# Design review: a minibinder against an anti-sigma factor antagonist

The target was an anti-sigma factor antagonist from the Terrabacteria group.

Target sequence: MGLEVNMCIKQDTVFTRFKGELDEMSVTDIRAKLCEILRKYDVKNIVFNMRDLSFMDSTGIGMIIGRYNQVKEKCGKIILCDLNQNIEKIIVMSGLLKICTLRDSEASARWFLGL

Starting binder sequence: MTEIEKLKKTIEEDNFSADSLKMLFLFFMNQGKSAKEFIAVLKEMPLTPEQKEALEKMEKIAKQ

In silico complex, binder last:
Amino acid sequence: MGLEVNMCIKQDTVFTRFKGELDEMSVTDIRAKLCEILRKYDVKNIVFNMRDLSFMDSTGIGMIIGRYNQVKEKCGKIILCDLNQNIEKIIVMSGLLKICTLRDSEASARWFLGL
Amino acid sequence: MTEIEKLKKTIEEDNFSADSLKMLFLFFMNQGKSAKEFIAVLKEMPLTPEQKEALEKMEKIAKQ
Repeated sequence: MGLEVNMCIKQDTVFTRFKGELDEMSVTDIRAKLCEILRKYDVKNIVFNMRDLSFMDSTGIGMIIGRYNQVKEKCGKIILCDLNQNIEKIIVMSGLLKICTLRDSEASARWFLGL
Repeated sequence: MTEIEKLKKTIEEDNFSADSLKMLFLFFMNQGKSAKEFIAVLKEMPLTPEQKEALEKMEKIAKQ
């Protein structure tokens, strides 16, 4: 069934909520939307809510790395939240914890960012 | 598009740093995929000096 994505901008942060699979079939559209948001709006932080994410491969990892480069230029942060056990293993193996912050929930992410 | 073709496009469009390339390479290999295929894709691309240095390190890892 691919990927469903919900995006919401609050202040300087875009909240991106995944449902399904983040892979080569789905990453292009998400990348394009996030790039536009980061360029067009006064947004510097991304929160990825992964509660309903069932799978992620190297293209998904690459998409996140690419966004970190943009976010870093604006002195913002990438937060990953609501990781299930399977996705957590993937995130750890990918090395993304070197560049992203983990929080338990969107509420915790908002607190961390001062929202 | 295949996974490797999508990765090439992402690396090009997002102008990955040397560190980002290393991170992605190691994850790609951790998935049990071919280091030679990843390296071959990078060789098809115009690379910055820093990216070329990362490629050389990847080639050394692939020989081990």

None of these binders was made or tested; all structures and outcomes were computed.

## Design 1: Glu13 to Tyr, Leu24 to Tyr

These two binder edits were predicted to be unfavorable for binding. Tyr13 still lay against target Arg31 but, being uncharged, lost the salt bridge. Tyr24, in helix 2, extended leucine's contacts to target Gly62 and Ile65 and hydrogen-bonded to the Ser58 backbone. Binder Glu3 lost its own bond to that backbone, so the ring may have gained contacts at helix 1's expense. The starting binder remained the baseline.

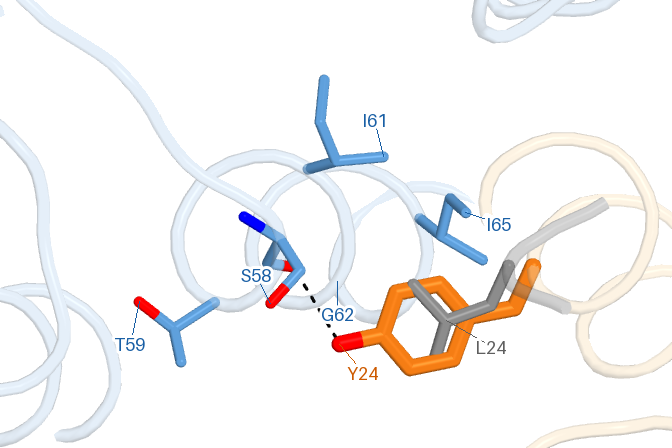
Leu24 to Tyr, with the old side chain gray, the new one orange and target residues, including Ser58, Ile61 and Ile65, blue. In every panel, a dashed line is a polar contact in that particular model; the text goes by what most predictions agree on, which may be fewer bonds.

## Design 2: Asp14 to Leu, Asn15 to Ser

Carrying these edits, the modelled complex appeared far less stable than the baseline, and the binder could not be placed reliably. Binder Asp14 had formed salt bridges with target Arg31 and Arg67, whereas loop residue Asn15 had only grazed target Asn69. Removing the acid between the arginines was the likelier cause.

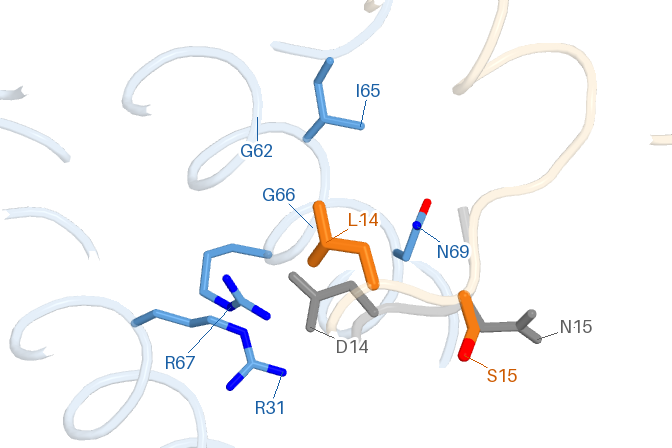
Asp14 to Leu and Asn15 to Ser, laid onto the baseline pose near target Arg31, Arg67 and Asn69.

## Design 3: Asn15 to Ala, Phe16 to Tyr

In predicted binding, these loop edits were a step backward from the baseline. Ala15 stayed as peripheral as asparagine. Phe16 had covered target Gly62, Ile65 and Gly66, where the glycines leave a flat helix face suited to a ring. Tyr16 hydrogen-bonded to the Gly62 backbone but left Gly66, perhaps a poor trade.

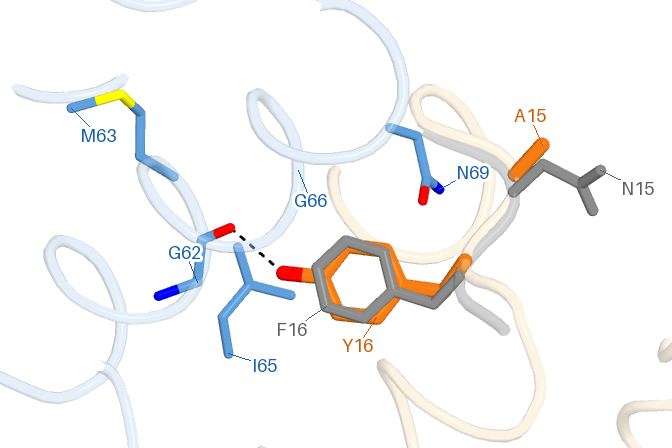
Phe16 to Tyr and Asn15 to Ala beside target Gly62, Ile65, Gly66 and Asn69.

## Design 4: Asp14 to Glu, Phe16 to Met, Met23 to Leu

This combination was computed to be unfavorable for binding. Glu14 kept the salt bridges to the target arginines, but Met16 lost target Gly66, and Leu23 lost target Gly95 while retaining Ile65 and Ile99. Since charge and hydrophobic character were preserved, side-chain shape probably mattered.

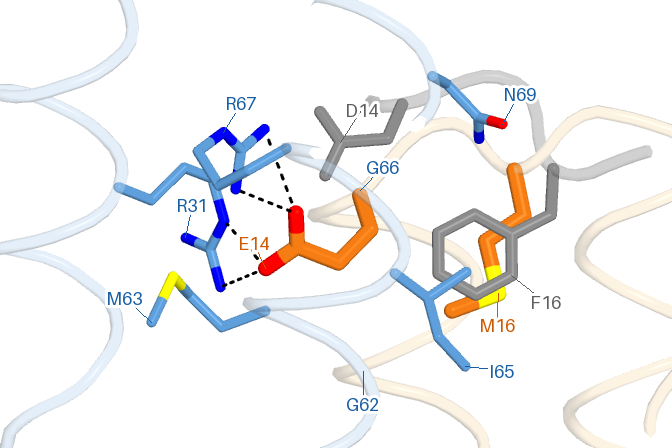
Asp14 to Glu and Phe16 to Met with target Arg31, Gly62, Gly66 and Arg67.

## Design 5: Phe16 to Met, Phe27 to Tyr

With both phenylalanines replaced, the predicted complex appeared much less stable than the baseline, and no dependable arrangement emerged. Phe16 had covered the target's glycine patch, and Phe27 had nestled among target Ser58, Ile61, Ile90, Met93 and Ser94. Both packing sites changed at once, so neither edit could be blamed alone.

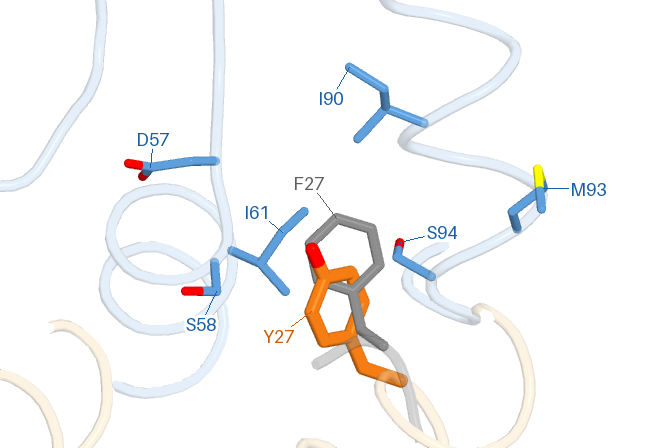
Phe27 to Tyr with target Ser58, Ile61, Ile90 and Met93.

## Design 6: Ser20 to Leu, Phe27 to His, Gln31 to Tyr

For predicted binding, these helix 2 edits were neither a gain nor a loss, and they were not kept. His27 hydrogen-bonded to target Ser94 but gave up Ile90 and Met93. Leu20 reached target Ile65 and Tyr68, and Tyr31 picked up target Ile90. This packing, from previously little-used positions, may have offset the smaller, more polar ring.

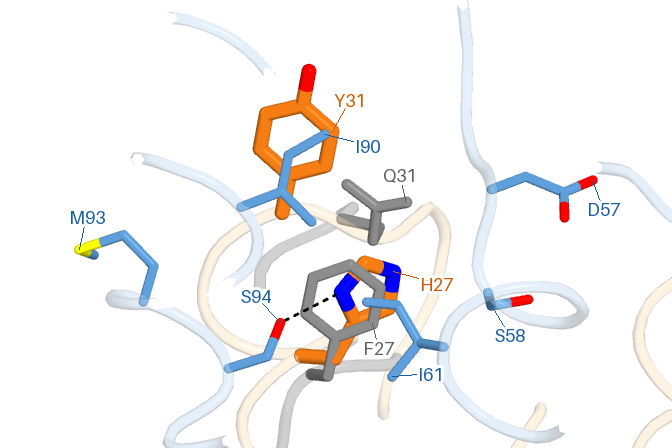
Phe27 to His and Gln31 to Tyr near target Ile61, Ile90, Met93 and Ser94.

## Design 7: Asp14 to Glu, Asn30 to Gln

Lengthening these two side chains was predicted to hurt binding. Glu14 still paired with target Arg31 and Arg67 but moved from Gly66 to Gly62, while Gln30 settled against target Met93. Binder Glu3 lost its hydrogen bonds to target Ser58. Its backbone bond had also gone in design 4, suggesting that the longer acid displaced helix 1.

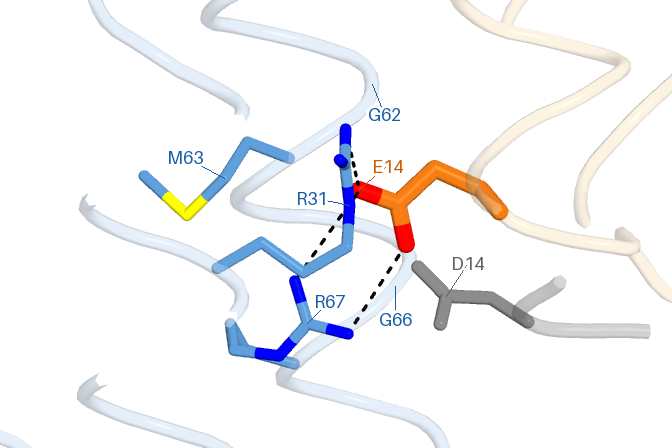
Asp14 to Glu with target Arg31, Gly62, Gly66 and Arg67.

## Design 8: Glu3 to Ala, Gln31 to Met

Carrying this pair, the computed complex appeared about as stable as the baseline, which stayed unchanged. Ala3 surrendered the hydrogen bonds to target Ser58 but also removed a negative charge beside target Asp57. Met31 gained target Met93 as binder Phe27 lost it. These exchanges may have cancelled out.

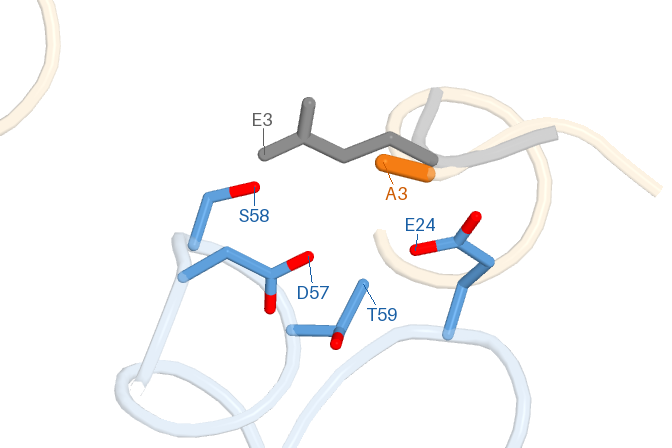
Glu3 to Ala beside target Glu24, Asp57, Ser58 and Thr59.

## Design 9: Glu13 to Asp, Ser17 to Asp, Phe27 to Tyr

In predicted binding, this set was an improvement, and it became the baseline. Asp13 lost the salt bridge to target Arg31, Asp17 made no lasting contact, and Tyr27 kept phenylalanine's target partners except Ile90. Those changes did not explain the gain. Elsewhere, binder Thr10 met target Gly62 and binder Leu24 met target Ile65, hinting at better seating. The tolerance of Tyr27 here cast suspicion on Met16, or the pairing, in design 5.

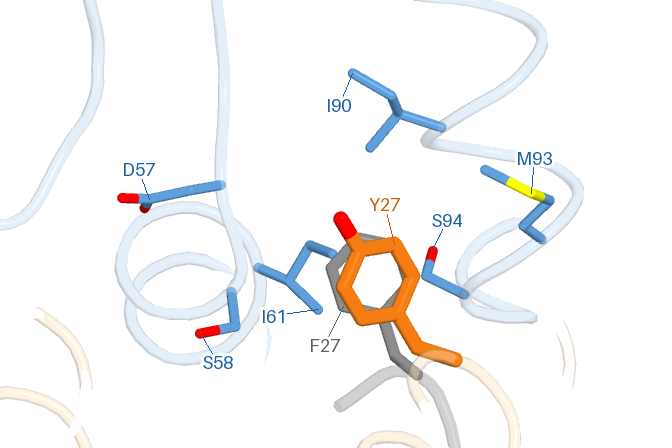
Phe27 to Tyr among target Ser58, Ile61, Met93 and Ser94.

## Design 10: Leu26 to Ala, Phe28 to Met

These edits were predicted to be strongly unfavorable for binding. Ala26 lost a glancing contact with target Met93, and Met28 only brushed target Ser58, where phenylalanine had rested. Such small interface changes did not account for so large a loss; the original residues may have supported helix 2 within the binder's fold.

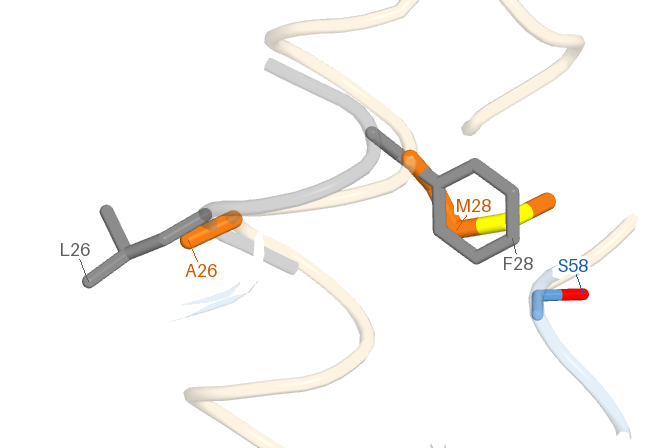
Phe28 to Met and Leu26 to Ala with target Ser58.

## Design 11: Glu3 to Ser, Phe16 to Met, Leu24 to Val

With these edits, the modelled complex appeared far less stable than the baseline, and its geometry was uncertain. Glu3 had bonded to target Ser58, Phe16 had covered the target glycines, and Leu24 had touched target Ile61 and Ile65. Shrinking all three plausibly removed too much support along one target helix.

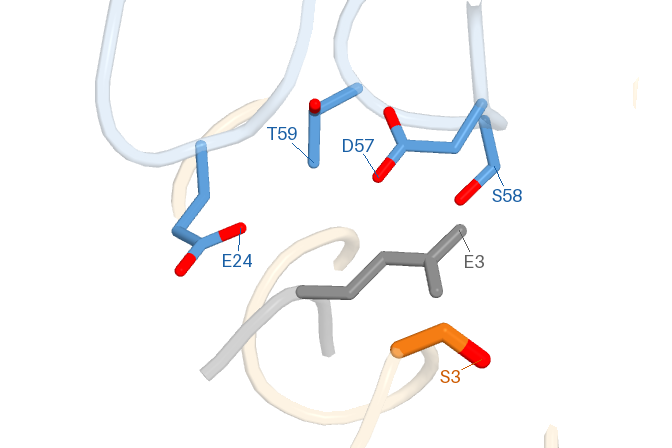
Glu3 to Ser near target Glu24, Asp57, Ser58 and Thr59.

## Design 12: Asp14 to Phe, Asn30 to Gly

In computed binding, this pair was a large step backward, leaving no trustworthy placement. Phenylalanine could not replace aspartate's salt bridges to target Arg31 and Arg67, echoing design 2. Glycine removed a side chain that, in this baseline, lay against target Met93 and bonded to its backbone, and it may also have loosened helix 2.

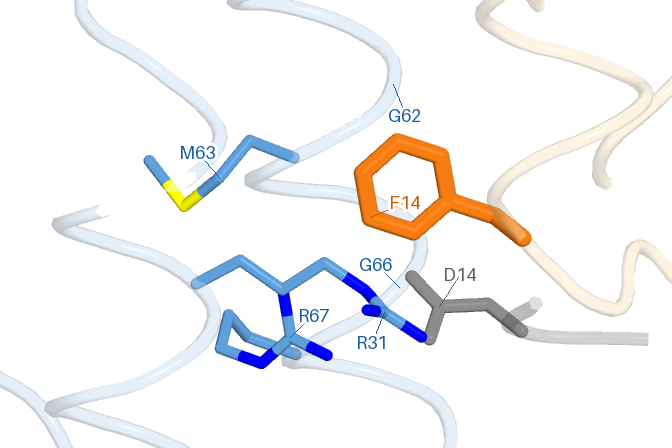
Asp14 to Phe with target Arg31, Gly66 and Arg67.

## Design 13: Met23 to Ser, Tyr27 to Met

Together these edits were predicted to be highly unfavorable for binding. Met23 had filled a hydrophobic site formed by target Ile65, Gly95, Leu96 and Ile99; the short, polar serine scarcely reached Ile65. Met27 held target Ile61 and Ser94 but lost Ser58 and Met93. Thinner packing under helix 2 was the probable cause.

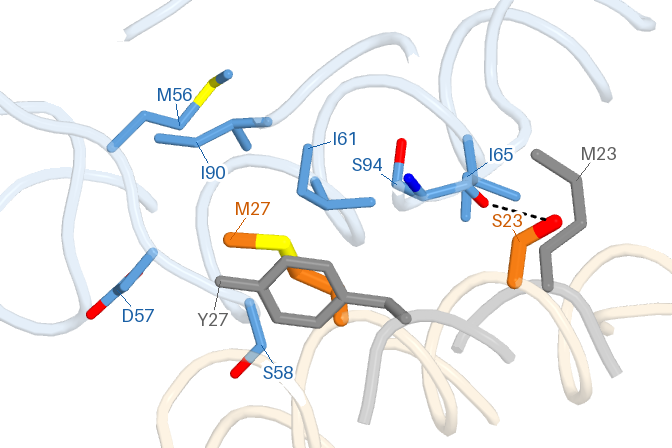
Tyr27 to Met and Met23 to Ser near target Ser58, Ile61, Ile65 and Ser94.

## Design 14: Lys6 to Ile, Gln31 to Phe

Carrying these edits, the predicted complex appeared more stable than the baseline, and both were carried forward. In helix 1, Ile6 exchanged lysine's hydrogen bond to target Thr28 for packing against Val27 and Thr59, while staying on Glu24. Phe31 lay across target Lys89, Ile90 and Met93, where glutamine had made no steady contact. Covering nonpolar surface at both edges probably helped, although the two contributions were not separated.

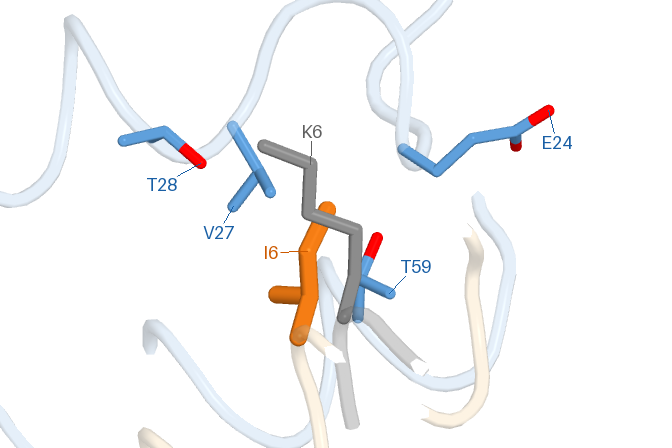
Lys6 to Ile beside target Glu24, Val27, Thr28 and Thr59.

## Design 15: Met23 to Leu, Leu24 to Trp, Glu50 to Lys

For predicted binding, this set was a step backward from the new baseline. Leu23 gained target Gly95 but lost Leu96 and Lys98. Trp24 spread from target Ile61 onto Ser58, Gly62 and Ile65, while binder Leu7 lost target Ser58 and Thr59. Position 50, in binder helix 4, stayed off the interface.

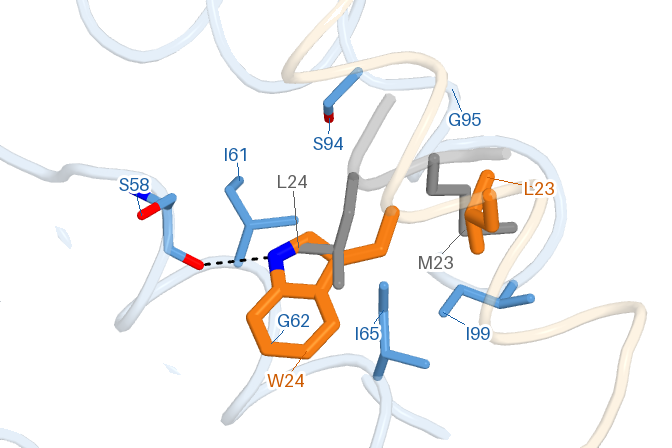
Met23 to Leu and Leu24 to Trp with target Ser58, Ile61, Ile65 and Ile99.

## Design 16: Met23 to Leu, Leu24 to Trp

This pair alone was also predicted to be unfavorable for binding, so the previous loss had not required Lys50. Leu23 and Trp24 made the same contacts as in design 15, and binder Leu7 again left target Ser58 and Thr59. Like tyrosine in design 1, tryptophan bonded to the target Ser58 backbone while helix 1 lost contacts. That suggested crowding, though Leu23's shorter reach could have contributed.

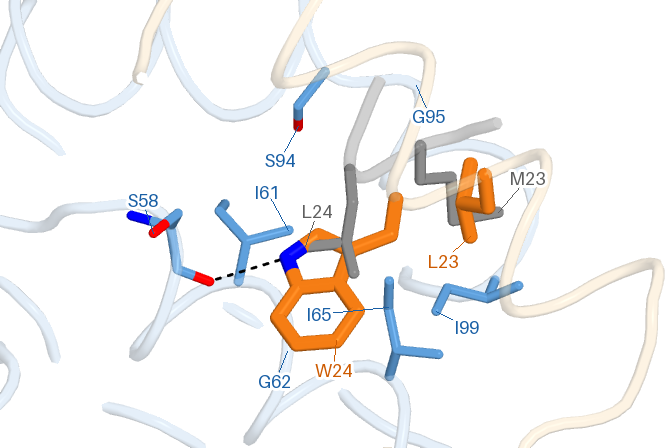
Met23 to Leu and Leu24 to Trp near target Ser58, Gly62, Gly95 and Ile99.

## Design 17: Leu24 to Tyr, Phe28 to Tyr, Asn30 to Asp

With these edits, the computed complex appeared far less stable than the baseline, and no reliable binding mode was found. Leu24, Phe28 and Asn30 had rested on target Ile61, Ser58 and Met93, respectively. Bulk at binder position 24 was again suspect, but the added hydroxyl at 28 or charge at 30 could also have been responsible.

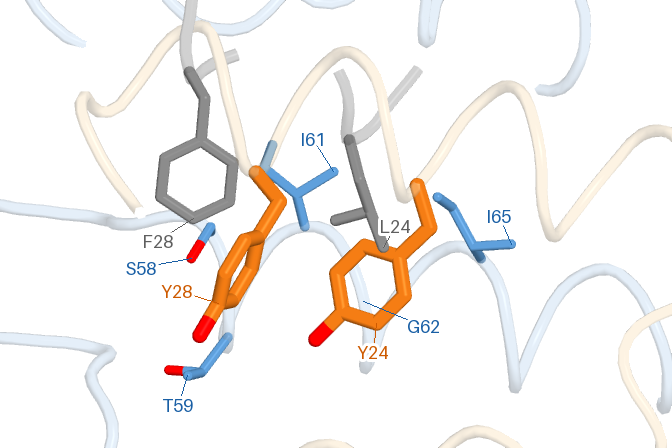
Leu24 to Tyr and Phe28 to Tyr with target Ser58, Thr59, Ile61 and Ile65.

## The final design and what the target favored

Design 14 was the best overall, predicted to bind far better than the start through a confidently modelled interface. It carried Lys6 to Ile, Glu13 to Asp, Ser17 to Asp, Phe27 to Tyr and Gln31 to Phe.

Final binder sequence: MTEIEILKKTIEDDNFDADSLKMLFLYFMNFGKSAKEFIAVLKEMPLTPEQKEALEKMEKIAKQ

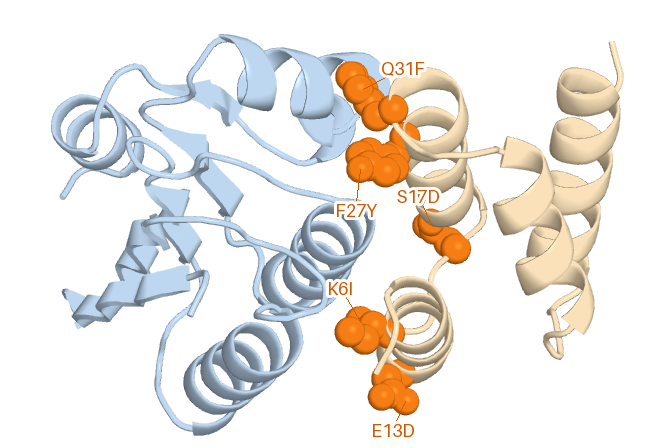
The final complex, with the target pale blue, the binder pale orange and side chains that differ from the start as orange spheres.

The predictions favored a short acid at binder position 14, paired with target Arg31 and Arg67, amid closely fitted packing. That packing came from Phe16 over target Gly62 and Gly66, a long, flexible Met23 among target Ile65, Leu96 and Ile99, a medium-sized Leu24 on target Ile61, and an aromatic ring at position 27 near target Ser58 and Ile90. At the edges they favored hydrophobic side chains, with Ile6 by target Val27 and Phe31 by target Ile90 and Met93. The hydrogen bonds of binder Glu3 and the salt bridge of binder Glu13 appeared dispensable.

The predictions disfavored designs that lengthened or neutralized binder Asp14, replaced Phe16, shortened Met23, put a large ring at position 24, or trimmed Leu26 and Phe28 together. Because every design combined edits, these preferences for individual positions remained inferences.